User: How can a small protein hold on to a helical surface where exposed leucine and phenylalanine side chains lie among charged and polar groups? The target is an MmcQ/YjbR family DNA-binding protein from Eubacteriales, and the design is a 94-residue minibinder.

Target: MTSKALIEYCLKKAGAYLDYPFGPQLAAVRVGKTKEKKGRIFAQFFVLNGTDVVTFNCDVLSVQFFRGKYPDAVQRAWHVPDAQQNYAFTVAVSSLKDEILFDMADCAYNAAVNKLPKYIRNVLDVCKEGR

Starting binder: GFINFSGIEYEFFPTRKGKILTIAVWADLPEGKRIRAVVKLEDGILEIMQVLMKASNSVVLRKMKVLLQIDDSGKSVEEVVRIALKMIEKQLLN

This is the structural model for those sequences.
């Protein structure tokens, strides 16, 4: 699939929005924005050596699982310090079936939402139910 | 690899780095559920990180981490997976 299509999938999630914290070459998808704070990044879309890639921020189990199941497609998280590699991974957007990329995005979103303060999580639940 | 355990077909994916064996394990379960686990074996210590989730959207229903000591001399990857699946059934799926 394309980065545009996967970004659109991510943006359908409650409270998800697009940001460019490092300039136009990297599109970040965040969740949980308030008046006081930007939301948490769960996906980062950029070009690596001419290839469209995404870095997902996930929980430790999801990262270890996807690395184990798709060892040829899942890379170390690019531009992420060695100490944080257990919480992120990079994959080329064209390297896997769409449903696998959606699964990765779902896990990353869930991990980000679970780290949000309870009052923000409650607002997101109302948005998902709201229509 | 594949292993049938208690009527469920599990798929597993072993990776070795030095003395550490790491195995990703997953299966689709009845009622639209899915199990994922990462099994790590180092020096006879088996660590099982496991989660039960909705298959449709990966929302977590239940999760657990288990540590146990095993005799790992001469055990195959499949034997390690069977030990892990027995614990997963006991602890997570009860």
């Amino acid at each position: 699939m394309t980065s545009k299509a996967l970004i659109e999938y991510c943006l359908k999630k409650a409270g998800a929005y697009l940001d460019y914290p490092f300039g136009p070459q990297l599109a970040a998808v965040r969740v949980g924005k308030t008046k006081e704070k930007k939301g948490r990044i769960f996906a980062q879309f950029f070009v690596l050596n001419g290839t469209d890639v995404v870095t997902f921020n996930c929980d430790v189990l999801s990262v270890q699982f996807f690395r184990g199941k798709y060892p040829d497609a899942v890379q170390r998280a690019w531009h992420v310090p060695d100490a944080q590699q257990n919480y992120a991974f990079t994959v080329a957007v064209s390297s896997l079936k769409d449903e696998i990329l959606f699964d990765m995005a779902d896990c990353a979103y869930n991990a980000a939402v679970n780290k949000l303060p309870k009052y923000i999580r409650n607002v997101l639940d109302v948005c998902k139910e709201g229509r | 690899g594949f292993i049938n355990f208690s009527g469920i077909e599990y798929e597993f994916f072993p990776t070795r780095k030095g003395k550490i064996l790491t195995i990703a394990v997953w299966a689709d379960l009845p009622e639209g559920k899915r199990i994922r686990a990462v099994v790590k074996l180092e020096d006879g210590i088996l660590e099982i990180m496991q989660v039960l989730m909705k298959a449709s959207n990966s929302v977590v229903l239940r999760k657990m981490k288990v540590l146990l000591q095993i005799d790992d001399s001469g055990k195959s990857v499949e034997e390690v997976v069977r030990i892990a699946l027995k614990m997963i059934e006991k602890q997570l799926l009860n």

Advisor: It has to cover the greasy side chains while leaving the polar ones with either water or a partner. Every structure and binding outcome here is computed, not measured.

The starting binder lays its strands across the target's helices. Binder M49 and V51 meet target L61, while binder A24, W26, R36 and V38 surround target F65. Binder F13 rests against target G68 and K69, and binder R36 and S58 make polar contacts with target D103.

User: After F13L, does the binder attach to the target better than before?

Advisor: No, it is predicted to attach far less well. The variant has no reliable pose, so its contacts cannot be read. The swap replaces a flat ring on the binder's second strand with a smaller, branched group. Target G68 has no side chain, and a ring may be better at covering that shallow spot and the neighbouring K69. The start remains the incumbent, the best design so far.

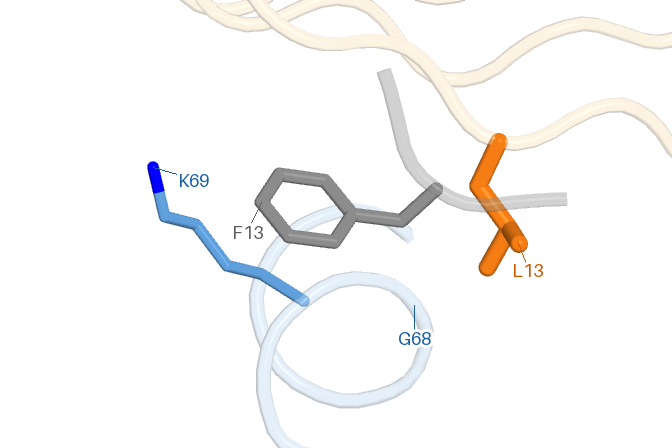
Binder swap F13L beside target G68 and K69, with the old side chain gray, the new one orange and the target's residues blue. The close-ups each come from a single predicted structure, whose polar contacts are dashed; the description keeps to bonds found in a majority of the models.

User: Is V25Y + M49I favourable or unfavourable for binding?

Advisor: Strongly unfavourable, by prediction. In the incumbent, V25 on the third strand only grazes target F65, and M49 on the fifth lies against target L61. The swaps add a bulky ring and stiffen a flexible side chain. The variant cannot be placed with confidence, and neither swap can be singled out.

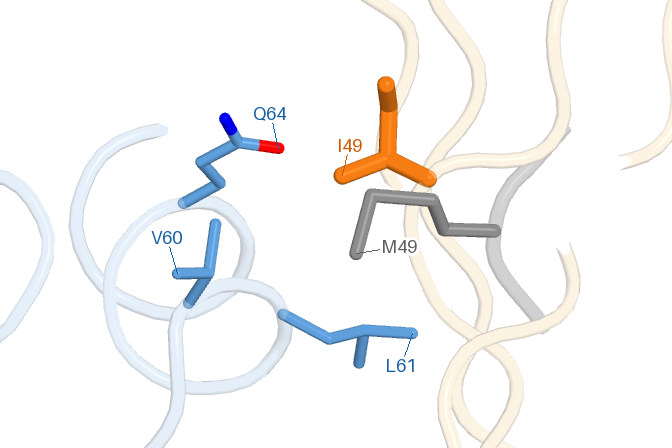
Binder swap M49I, overlaid on the earlier design's pose, near target V60, L61 and Q64.

User: Does M49W + V51I damage the interface?

Advisor: Yes, predicted binding suffers badly. Both original binder residues touch target L61, and both replacements are larger hydrophobes. Crowding around that leucine is plausible, but there is no trustworthy pose to confirm it.

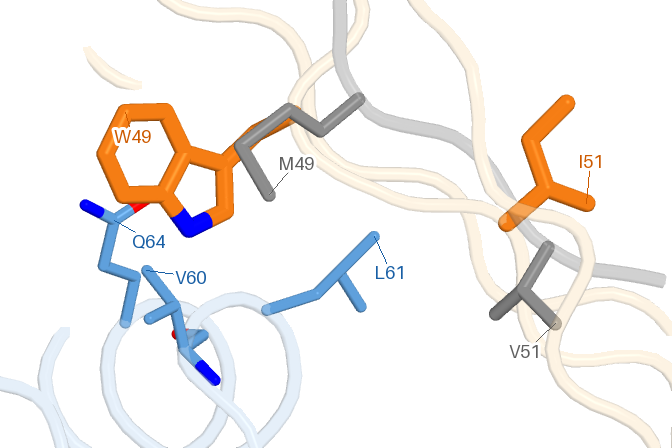
Binder swaps M49W + V51I, overlaid on the earlier design's pose, near target V60, L61 and Q64.

User: Should M49L + S58N go into an affinity-maturation round?

Advisor: No; the pair is expected to undermine binding severely. Binder M49 covers target L61, while S58, in a binder loop, hydrogen-bonds to target D103 and, through its backbone, to target N110. Both swaps look chemically mild, yet the model settles on no dependable arrangement, leaving the loss unexplained.

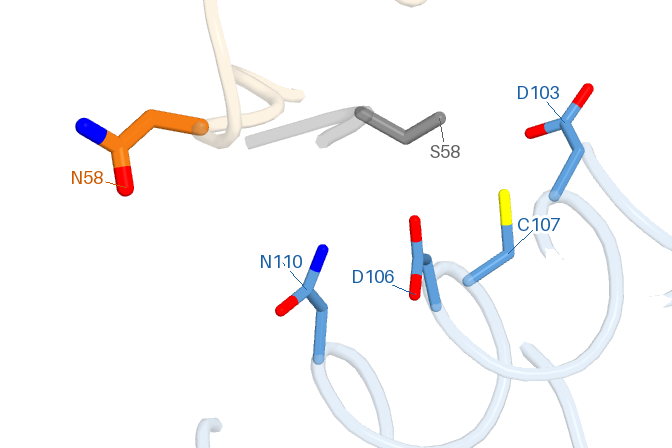
Binder swap S58N, overlaid on the earlier design's pose, near target D103, D106, C107 and N110.

User: Say whether T15Q + V51E raises binding.

Advisor: It does, by a large predicted margin, and this variant becomes the incumbent. T15, on the binder's second strand, hardly reaches target G68, whereas the longer Q15 hydrogen-bonds to the backbone of target R67. Binder E51 keeps valine's contact with target L61 but brings a negative charge close to target D59, and binder F13 loses contact with target G68.

The new hydrogen bond may outweigh those costs, but this trial does not separate the swaps. Both are carried forward.

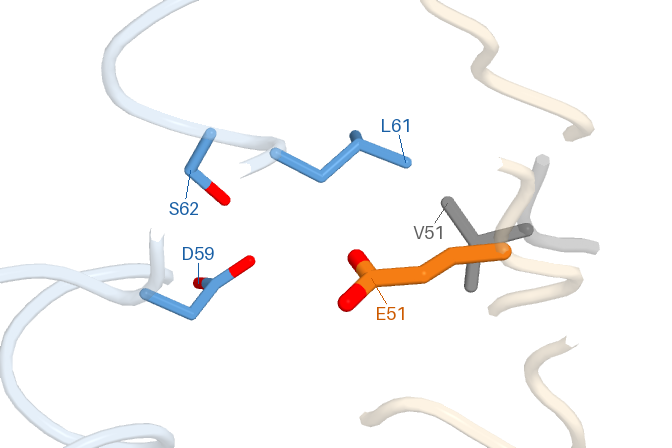
Binder swap V51E beside target D59, L61 and S62.

User: Does the binder attach better after E51Y?

Advisor: Yes, it is modelled to attach better, and Y51 joins the incumbent. Glutamate at this fifth-strand position faces the like charge of target D59. Tyrosine hydrogen-bonds to that aspartate and lies against both it and target L61. The gain plausibly comes from replacing repulsion with a neutral hydrogen-bond donor that still covers the leucine.

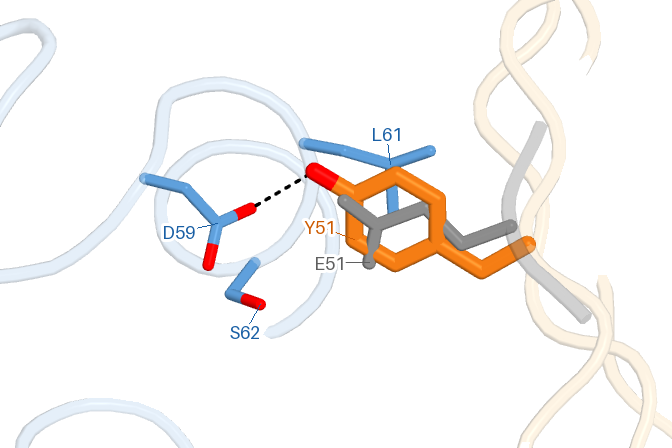
Binder swap E51Y beside target D59, L61 and S62.

User: State whether W26E + Q50A is favourable or unfavourable.

Advisor: Favourable in the predictions, so both swaps enter the incumbent. W26, on the binder's third strand, leans on target F65 and K69. E26 still touches F65 and forms a salt bridge with K69, although it sits near the like charge of target D103. Binder position 50 only brushes target L61 before and after, and binder R36 loses a contact with target F66.

Pairing with the lysine is the likeliest explanation, though a contribution from Q50A cannot be excluded.

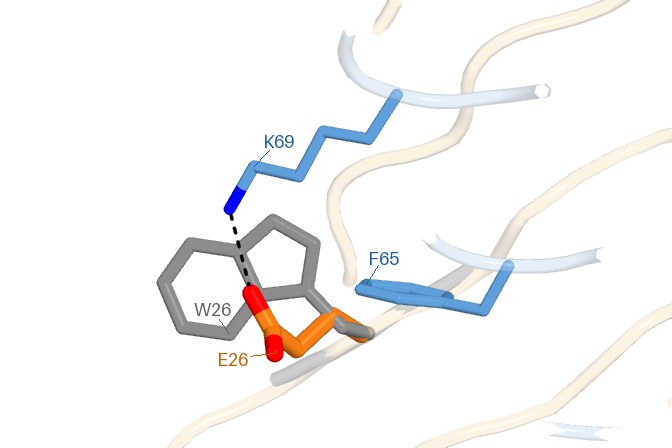
Binder swap W26E beside target F65 and K69.

User: Would Y51Q damage the interface?

Advisor: No, predicted binding holds about level, and the incumbent keeps Y51. Glutamine preserves the hydrogen bond to target D59 and the contact with target L61. The ring's packing against D59 goes, as does the contact between binder V38 and target L61. This suggests that a neutral donor can serve here without being aromatic.

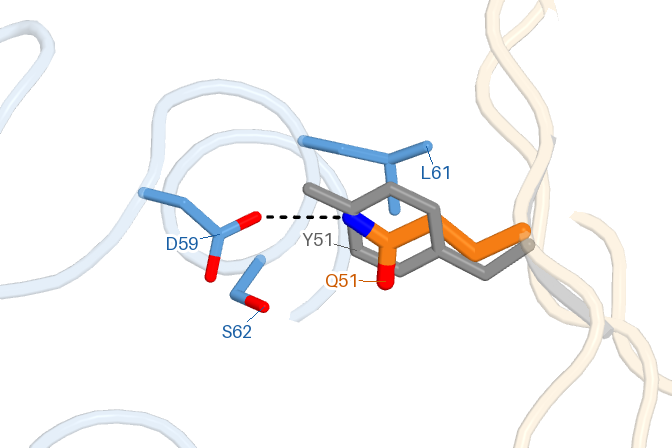
Binder swap Y51Q beside target D59, L61 and S62.

User: Does F13L + A50E belong in an affinity-maturation round?

Advisor: No; it is predicted to weaken binding greatly. Binder L13 touches target K69 as F13 does, and binder E50, like A50, scarcely meets target L61. Binder Q15 gains a contact with target P71, while binder V38 loses target L61.

These small shifts do not explain so large a drop. F13L is a suspect because it fares badly alone in the starting design, but the added charge may also matter.

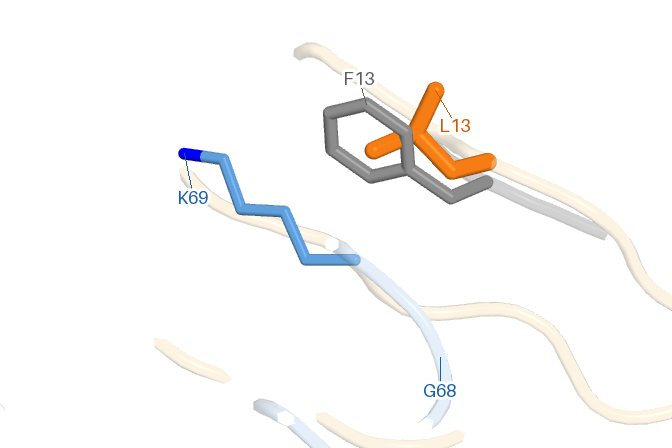
Binder swap F13L beside target G68 and K69.

User: Does Y51H + S58N raise binding?

Advisor: It doesn't; computed binding is flat, and the incumbent stands. Binder H51 stays against target L61 but lacks tyrosine's hydrogen bond to target D59. Binder N58 keeps serine's links to target D103 and N110, adds a hydrogen bond to the D103 backbone, and nestles against target D106 and C107. Binder R36 and V38 both lose target L61, and R36 picks up target F66. Gains and losses may cancel, or each may simply be small.

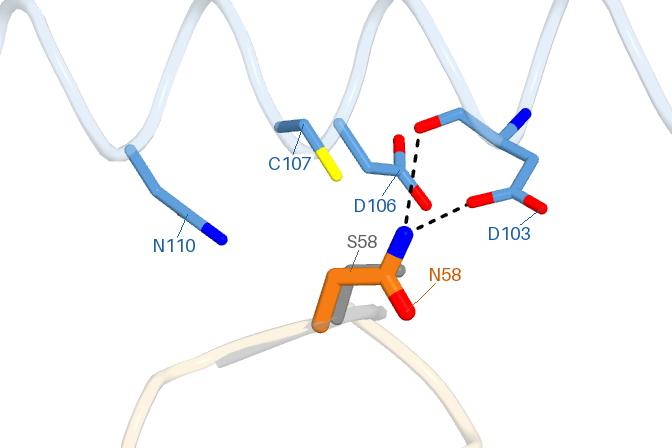
Binder swap S58N among target D103, D106, C107 and N110.

User: With S58N alone, does the binder attach better?

Advisor: No, it is expected to attach about as before, so S58 stays. Asparagine again adds the bond to the backbone of target D103 and the contacts with target D106 and C107, while binder R36 loses target L61. A richer set of contacts need not help, perhaps because polar groups must shed water to make them. The result also implies that Y51H costs little in the preceding trial, so the hydrogen bond to target D59 looks dispensable.

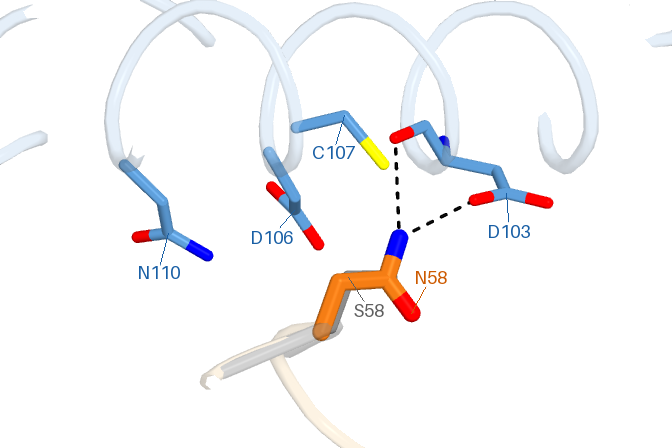
Binder swap S58N beside target D103, D106, C107 and N110.

User: Is M49T favourable or unfavourable?

Advisor: Neither; it looks neutral in the model and is not adopted. The smaller threonine still reaches target L61, though binder V38 no longer does. In this incumbent, methionine's long hydrophobic chain seems unnecessary.

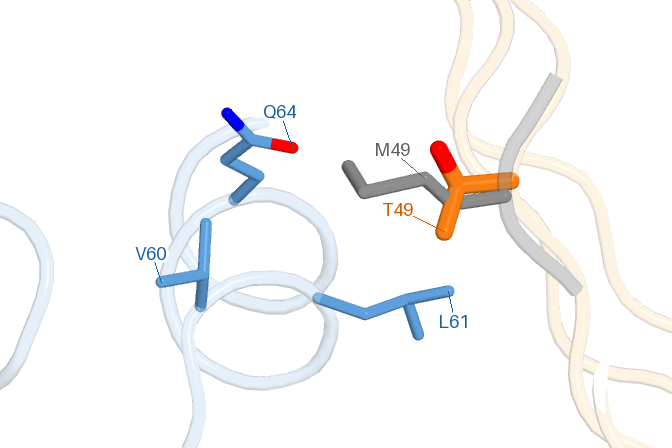
Binder swap M49T near target V60, L61 and Q64.

User: Does R36V harm the interface?

Advisor: Yes, predicted binding suffers. R36, on the binder's fourth strand, lies along target L61 and F65 and forms a salt bridge with target D103. Valine retains only the F65 contact, and binder V38 also loses target L61.

There is some compensation: binder R34 pairs with target D103, and binder E26 settles against target K69, away from that aspartate. It apparently falls short of what arginine offers at position 36, a long chain for packing that ends in a positive charge.

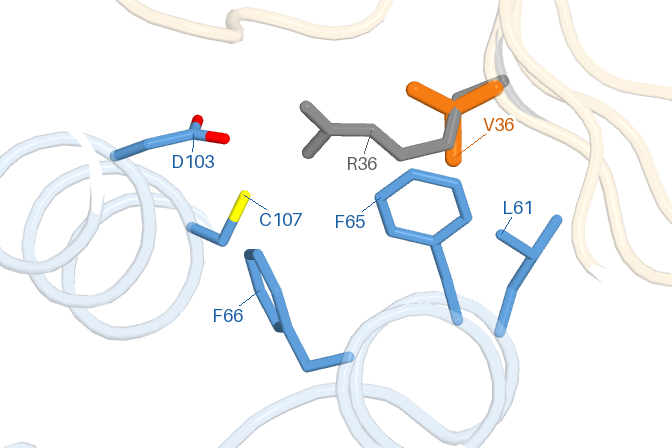
Binder swap R36V among target L61, F65, F66, D103 and C107.

User: Should E26F + V38T go forward to affinity maturation?

Advisor: No; the predictions have it undermining binding. Binder F26 still touches target F65 and removes the like charge near target D103, but gives up the salt bridge to target K69. On the binder's fourth strand, T38 keeps valine's contacts with target L61, Q64 and F65 and adds a hydrogen bond to Q64. The lost charge pair could be responsible, as could a hydroxyl placed among greasy side chains.

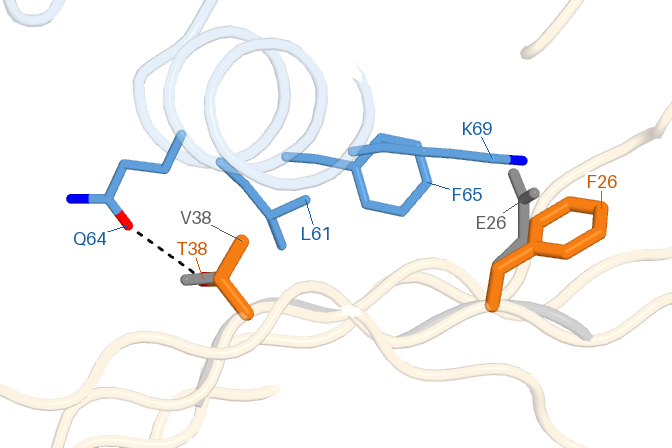
Binder swaps E26F + V38T beside target L61, Q64, F65 and K69.

User: Say whether V59L raises binding.

Advisor: It doesn't; modelled binding is about the same. This binder loop residue only skims target N110 as either valine or leucine, so the extra carbon probably has little to act on.

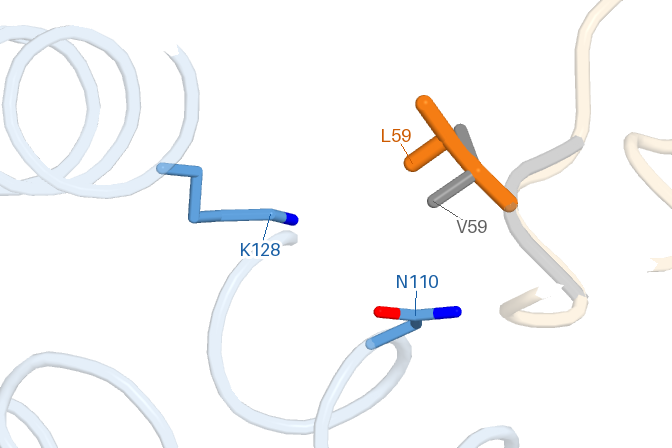
Binder swap V59L with target N110 and K128.

User: After M49P + S58N, does the binder attach better?

Advisor: No, it is predicted to attach about as before. Binder P49 keeps methionine's contact with target L61. Binder N58 retains the bonds to target D103 and N110 and again reaches the D103 backbone, D106 and C107, while binder R36 loses target L61. Proline often disrupts strands because it lacks a backbone NH, but it seems tolerated here. Neither swap is kept.

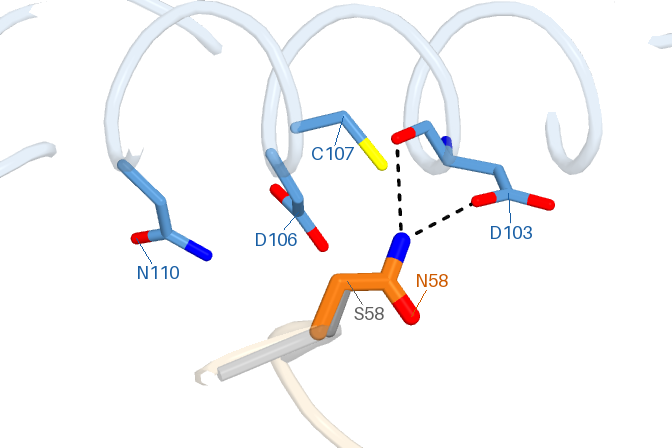
Binder swap S58N next to target D103, D106, C107 and N110.

User: Which design ranks best overall?

Advisor: The incumbent from the W26E + Q50A trial, which differs from the start by T15Q + W26E + Q50A + V51Y. Its predicted binding is far better than the start's, and its interface is modelled with confidence.

Final binder: GFINFSGIEYEFFPQRKGKILTIAVEADLPEGKRIRAVVKLEDGILEIMAYLMKASNSVVLRKMKVLLQIDDSGKSVEEVVRIALKMIEKQLLN

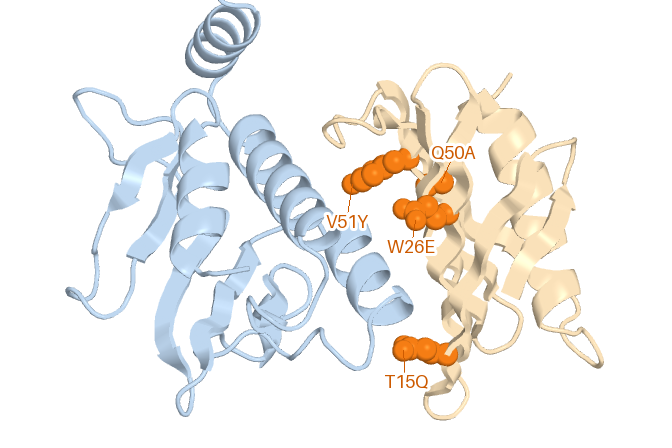
The whole final complex, with the target pale blue, the binder pale orange and the side chains that differ from the start as orange spheres.

User: What does this target want from a binder?

Advisor: The predictions favour a sheet that covers target L61 and F65, with matching polar groups around it. On the binder, that means small hydrophobes at A24 and V38, arginine at 36 to combine packing with a salt bridge to target D103, and phenylalanine at 13 beside target K69. They also favour glutamine at 15, reaching the backbone of target R67, and glutamate at 26, pairing with target K69, although the evidence for each comes from paired swaps. At binder position 51, next to target D59, an uncharged side chain that covers target L61 is preferred to an acid: tyrosine, glutamine and probably histidine all serve.

The predictions argue against F13L, R36V and the pair E26F + V38T. Binder position 49 accepts threonine or proline in the improved design, while pairs placing isoleucine, leucine or tryptophan there fare badly in the starting one. Enlarging the binder's loop residues with S58N or V59L brings no predicted gain, even where it adds contacts.